Student: A lone tryptophan sits in a helix at this site on a phage tail protein from Desulfobulbales. The target sequence, possibly a single domain, is: MNPRFVLGANSLQFTRGIRYPVSRPVEKIQVIDRTGGGSLQVEDLGTTIKTFPIVFRGLPLADYQALKTWHNTICNGAANPFTYYDEEGNAHTVRLLTTKIDFPETSYHRFAGELLLEVVG

The starting nanobody is: DVQLVESGGGLVQPGGSLRLSCAASGRSLSDYNVGWFRQAPGKAREFVVAINVYGDTHDAVSLEGRFTISRDNAKNTVYLQINSLRPEDTAVYYCASVGAGFYFNAEDESQYDYWGQGTLVTVSS

Predicted structure:
């Protein structure tokens, strides 16, 4: 299914799907050292980072304009978290970390670009 | 086309509650996003609360959760529940709607195609 963003009653249902390959990185924030005896010492900073790198190819003009408005006024860049429904329909609470929405027009009224969403909590 | 008629306005005491209705005709509201706006005397019209076709809602933060929207598809009606009424809530309240589409920005008045005539709520001083 195509991606969907929701914040309160505001919604953006993209009319195009994301481009494969799709990745869902997960990262632990830890400090890892070795002792003089070779033992592994781990300081767990208690944070797991999950992100959605989203790639669009051929995003229609109306979708792109709505995405810019979403960025500029609804989620206010990274300030306001929102619900992202992924290609499988699963809900995630995310922030939009992409600070500049400037997708090249790769053909008439079709835009290609990437977004980075990070899971909150 | 959908036609919207608000009702339920009147004179109320501070601290009281009131339920406004927005009855629709011509089309089923189940396919419409609906918002409530209000305009106090001498002021610009402002967003109050909205509900989308999926049932998600949000209200203006400045209203402190005192305004709740609900939908009754069987009666083709949307309600606005106003609690803890204050004199500054005195305004004409408007129901507005727009058909479901790929994008909805609830606070943007220009998104709404159909508007009711409004119903006056007066909160006595």

How are its mutations judged?

Tutor: Each design is built on the best so far, the incumbent, and compared with it. All structures and binding effects are computed predictions, not experimental measurements. Numbering is sequential along each chain, and residues are the nanobody's unless assigned to the target.

Student: What comes of Asp56 to Ile in CDR2, with Phe104 to Gln in CDR3?

Tutor: Predicted binding is greatly reduced. Originally, Asp56 grazes target Val6, and Phe104 forms a backbone hydrogen bond with target Ser11. The mutant cannot be placed reliably, and either mutation could be responsible.

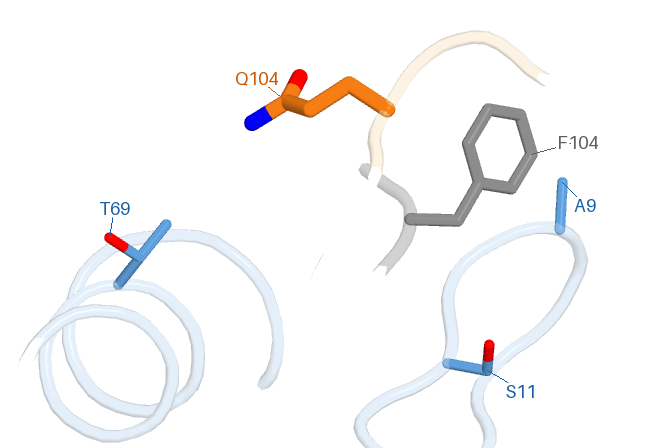
Phe104 to Gln near target Ala9, Ser11 and Thr69, with the old side chain gray, the new one orange and target residues blue. Dashes in these pictures mark polar contacts in a single prediction; a bond that most other predictions lack is treated as absent in the text.

Student: And Phe102 to Lys with Phe104 to Ser, both in CDR3?

Tutor: They are expected to reduce affinity sharply. Phe102 rests against target Leu12, Thr15, Asp63 and Ala66, and its backbone pairs with target Gln13. No dependable pose remains. Losing both rings probably removes too much hydrophobic surface, though their shares are unknown.

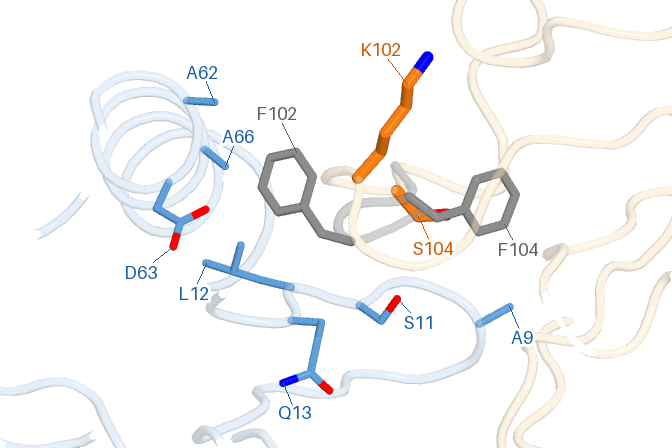
Phe102 to Lys and Phe104 to Ser, with target Ser11, Leu12, Gln13 and Ala66.

Student: What about Val53 to Glu in CDR2, with Phe102 to Tyr?

Tutor: That is predicted to diminish binding severely, leaving the pose uncertain. Val53 has no stable target contact to lose. Its new charge could still disturb CDR2, or the tyrosine hydroxyl could fit poorly near target Leu12 and Ala66.

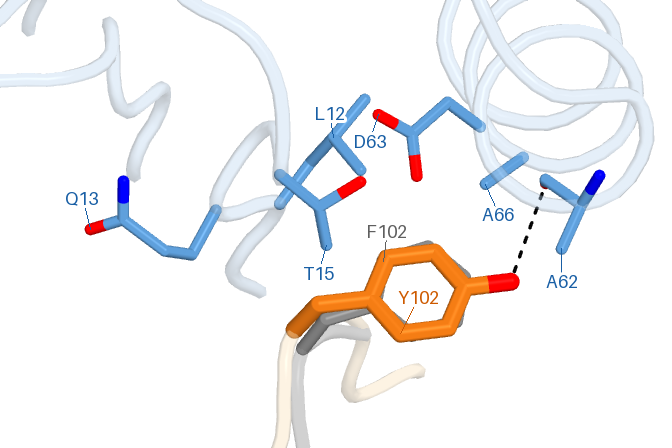
Phe102 to Tyr, with target Leu12, Thr15, Asp63 and Ala66.

Student: Ile51 to Ala in CDR2, with Tyr103 to Lys in CDR3?

Tutor: Predicted binding is reduced. Tyr103 covers target Leu12, Ala66 and Ile74, whereas lysine keeps only the leucine. Ala51 now brushes target Ala9 and Asp56 settles against target Val6, but Phe102 loses target Asp63. A charge probably suits this nonpolar patch poorly, although Ala51 may also contribute.

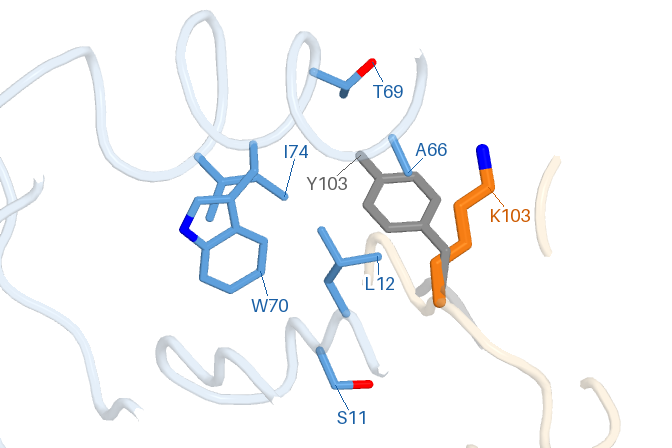
Tyr103 to Lys, with target Leu12, Ala66, Trp70 and Ile74.

Student: How does Tyr103 to Phe fare?

Tutor: It is expected to enhance affinity, and replaces the starting design as incumbent. The ring keeps target Leu12, Ala66 and Ile74 and adds target Thr69. Without its hydroxyl, it presumably fits better on this largely nonpolar surface between strand and helix.

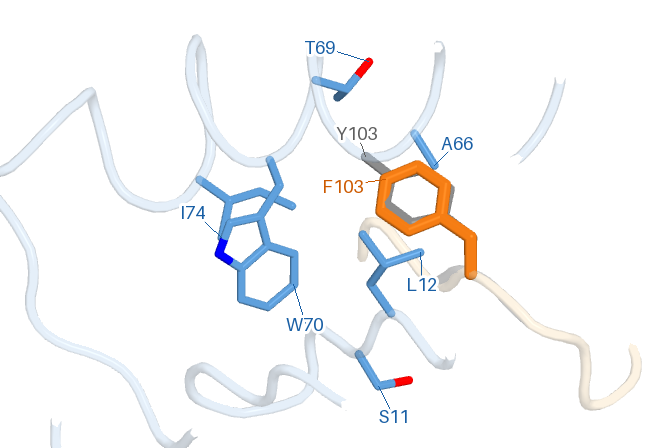
Tyr103 to Phe, with target Leu12, Ala66, Thr69 and Ile74.

Student: What does Phe102 to Arg do?

Tutor: It is predicted to diminish binding. Arginine retains target Thr15 and the backbone bond to target Gln13, but gives up the incumbent's packing against target Leu12, Ala62, Asp63 and Ala66. No salt bridge to that aspartate appears, suggesting that the spot favors a ring over a complementary charge.

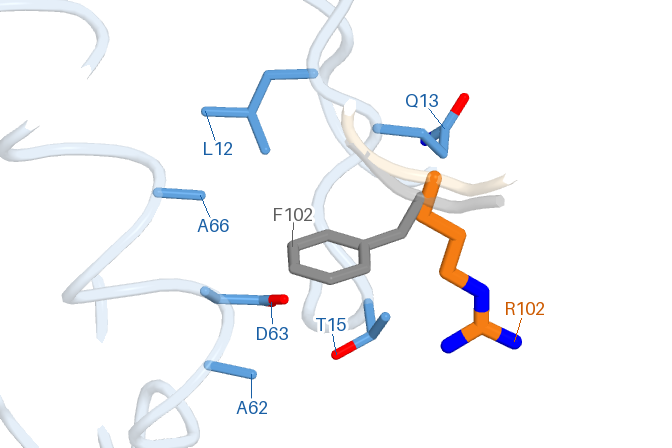
Phe102 to Arg, with target Leu12, Gln13, Thr15 and Asp63.

Student: Suppose we combine Ala100 to Pro and Phe103 to Tyr in CDR3?

Tutor: Predicted binding is greatly reduced. Neither residue at 100 steadily touches the target, and tyrosine keeps phenylalanine's partners, so the contacts offer no explanation. The returning hydroxyl probably costs something, and proline may constrain the loop unfavorably.

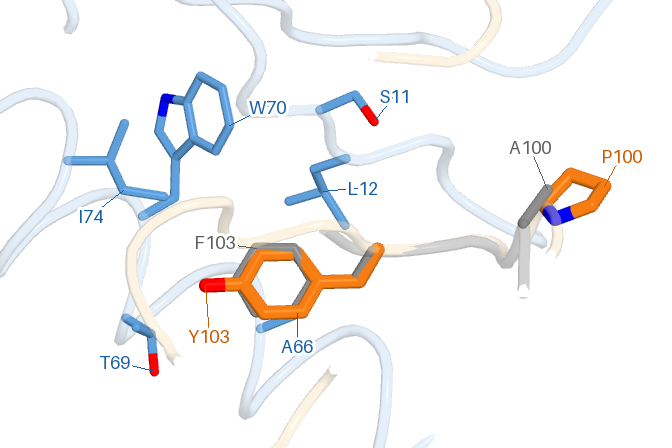
Phe103 to Tyr and Ala100 to Pro, with target Leu12, Ala66, Thr69 and Ile74.

Student: And Thr57 to Tyr in CDR2, with Phe103 to Leu?

Tutor: This design is expected to reduce affinity. Position 57 only skims target Gly8 and Ala9 either way. Leu103 keeps target Leu12, Ala66 and Thr69 but misses target Ile74, while Phe102 loses target Thr15. Leucine may be too small to span the patch, though its effect is not isolated.

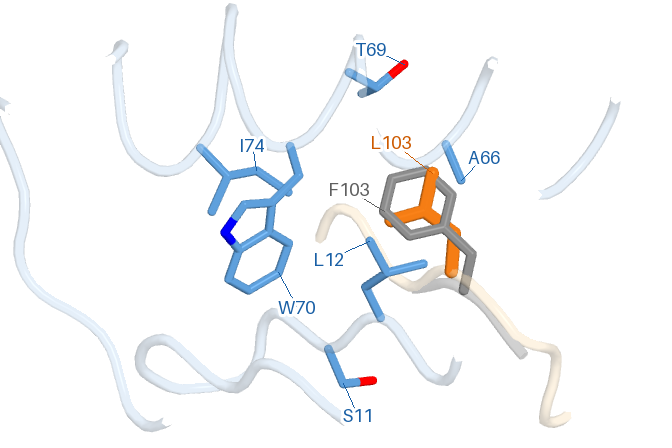
Phe103 to Leu, with target Leu12, Ala66, Thr69 and Ile74.

Student: What about Phe102 to Leu alone?

Tutor: Predicted binding is reduced. Leucine keeps the ring's contacts except target Thr15, but the interface shifts. Tyr54 gains packing and a hydrogen bond with target Gln13, and Asp56 forms a salt bridge with target Arg4. Meanwhile, Asn52 loses its hydrogen bond and packing with target Ala9, and Phe103 loses target Ala66. The new polar contacts apparently do not compensate.

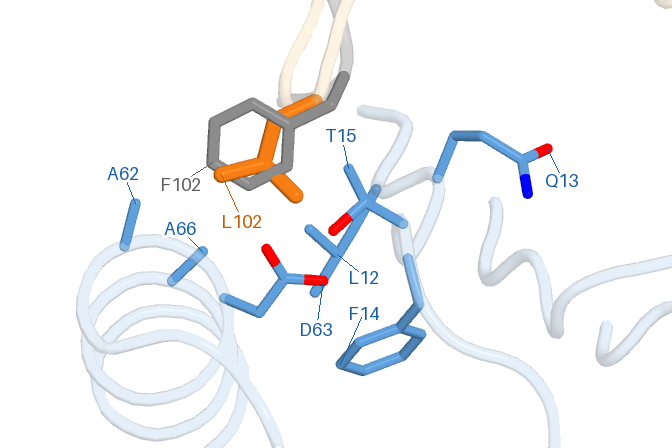
Phe102 to Leu, with target Leu12, Gln13, Thr15 and Ala66.

Student: Thr57 to Ser, together with Phe104 to Tyr?

Tutor: The pair is predicted to boost binding, and both join Phe103 in the incumbent. Ser57 still skims target Gly8 and Ala9. Tyr104, like the phenylalanine, lies against target Ala9 and bonds to the backbone of target Ser11. These unchanged contacts do not explain the gain, and neither mutation can claim it alone.

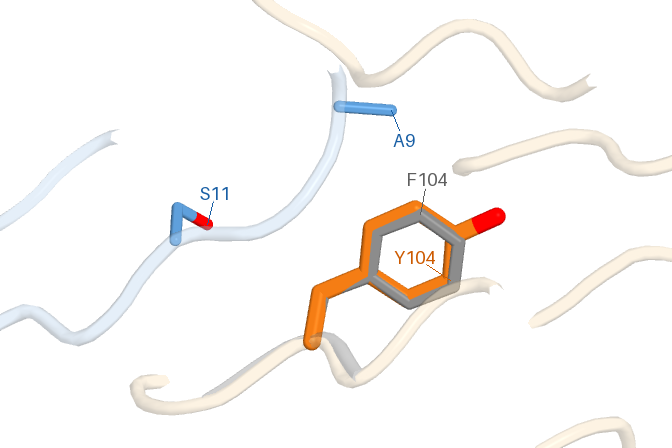
Phe104 to Tyr, with target Ala9 and Ser11.

Student: What follows from Asp56 to Arg with Tyr104 to Thr?

Tutor: They are expected to reduce affinity greatly, and no reliable pose emerges. Asp56 only brushes target Val6, Gly8 and Ala9, but arginine reverses its charge and adds bulk. Threonine removes the ring beside target Ala9. Either change might unsettle the interface.

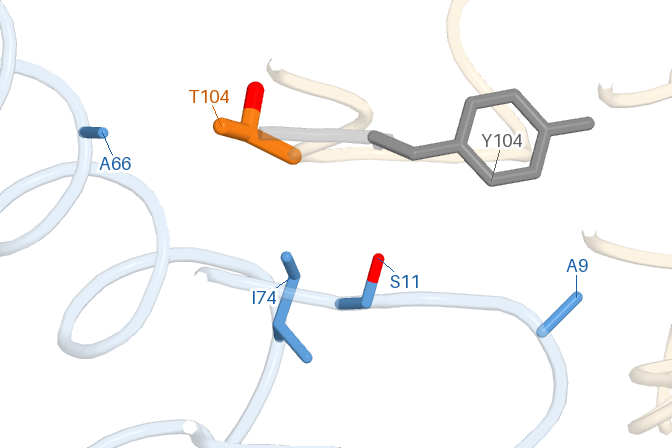
Tyr104 to Thr, laid onto the earlier design's pose, with target Ala9, Ser11, Ala66 and Ile74.

Student: And Asp56 to Asn?

Tutor: Predicted binding is essentially unchanged, so the incumbent stays. Asparagine makes the same glancing contacts with target Val6, Gly8 and Ala9, which suggests that the negative charge matters little here.

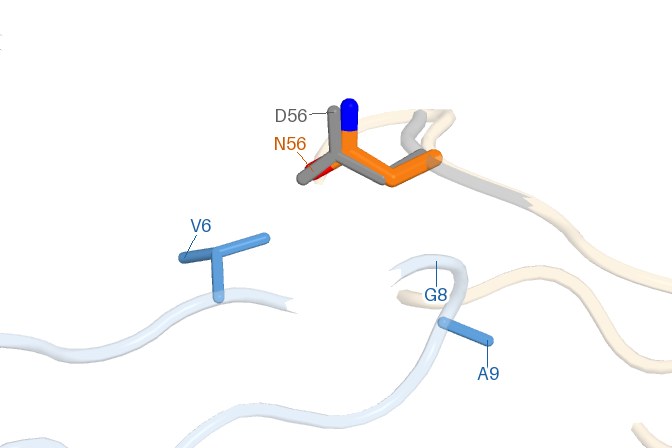
Asp56 to Asn, with target Val6, Gly8 and Ala9.

Student: How about Asn52 to Asp in CDR2?

Tutor: It is predicted to diminish binding drastically. Asn52 sits against target Ala9 and hydrogen-bonds to its backbone, while the mutant has no trustworthy pose. Aspartate is similar in size but charged, and its side chain cannot donate a hydrogen bond, so this target loop probably needs the neutral amide.

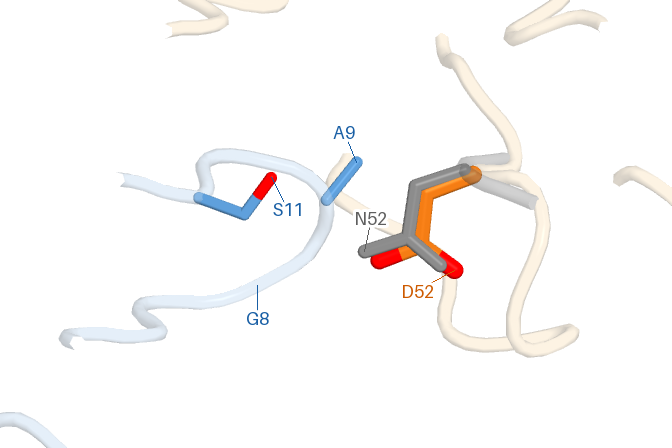
Asn52 to Asp, laid onto the earlier design's pose, with target Gly8, Ala9 and Ser11.

Student: What does Phe103 to Tyr do by itself?

Tutor: It is expected to reduce affinity. Both rings touch target Leu12, Ala66, Thr69 and Ile74, so no lost partner explains it. The cost may lie in partly burying a hydroxyl, consistent with the earlier gain from removing it.

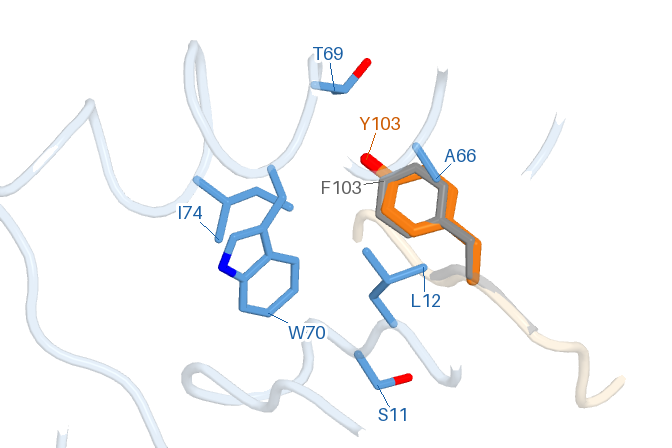
Phe103 to Tyr, with target Leu12, Thr69, Trp70 and Ile74.

Student: Ala50 to Ser in CDR2, with Tyr104 to Lys?

Tutor: Predicted binding is sharply reduced, with no convincing placement. In the incumbent, Ala50 grazes target Ala9 and Tyr104 leans on it. Adding polarity and charge around that methyl group may be unfavorable, but the two effects cannot be separated.

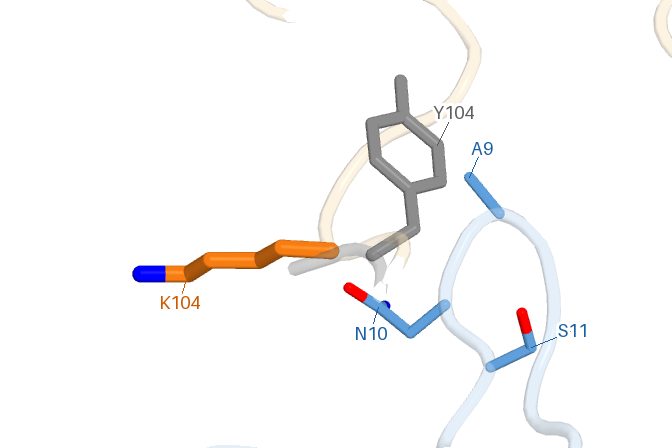
Tyr104 to Lys, with target Ala9, Asn10 and Ser11.

Student: And Tyr104 to His?

Tutor: Predicted binding is about the same, and the incumbent keeps Tyr104. Histidine preserves the backbone bond to target Ser11 but loses packing with target Ala9, which Ala106 picks up. Another flat ring therefore seems acceptable here.

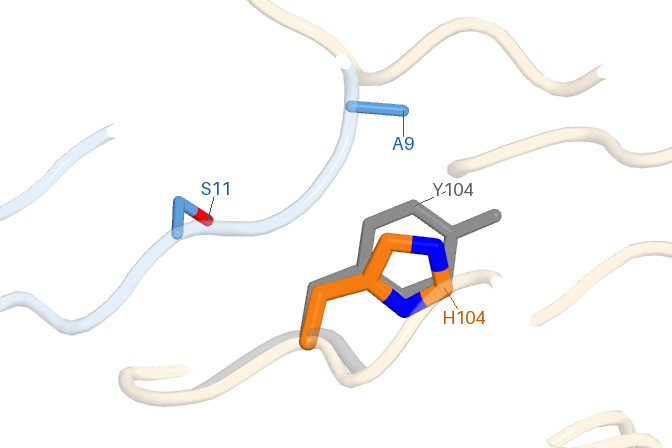
Tyr104 to His, with target Ala9 and Ser11.

Student: Which design is best overall?

Tutor: The one carrying Thr57 to Ser, Tyr103 to Phe and Phe104 to Tyr. Predicted binding is greatly improved over the start, and the interface is modelled with confidence. Its sequence is: DVQLVESGGGLVQPGGSLRLSCAASGRSLSDYNVGWFRQAPGKAREFVVAINVYGDSHDAVSLEGRFTISRDNAKNTVYLQINSLRPEDTAVYYCASVGAGFFYNAEDESQYDYWGQGTLVTVSS

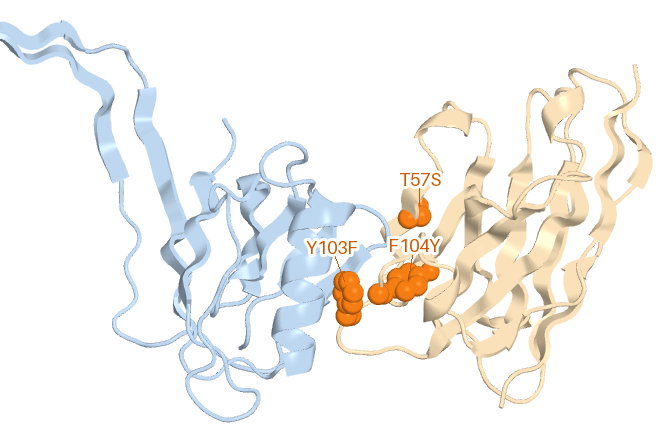
The final complex, with the target pale blue, the nanobody pale orange and side chains that differ from the start as orange spheres.

Student: So what does this target want from a binder?

Tutor: The predictions favor a CDR3 whose backbone pairs with the target strand at Ser11 and Gln13, while phenylalanines at 102 and 103 cover target Leu12 and the neighboring helix. At 104 they accept Phe, Tyr or His. Every design without a ring there fares far worse, though each carries a second mutation. Alongside, Asn105 touches target Ile74, and the backbone of Ala106 bonds to target Asn10.

In CDR2, they favor neutral Asn52, which joins His58 in hydrogen-bonding to the backbone of target Ala9, while 56 can be Asp or Asn. The clearest things to avoid are Asp at 52, Arg or Leu at 102, and a hydroxyl on the ring at 103.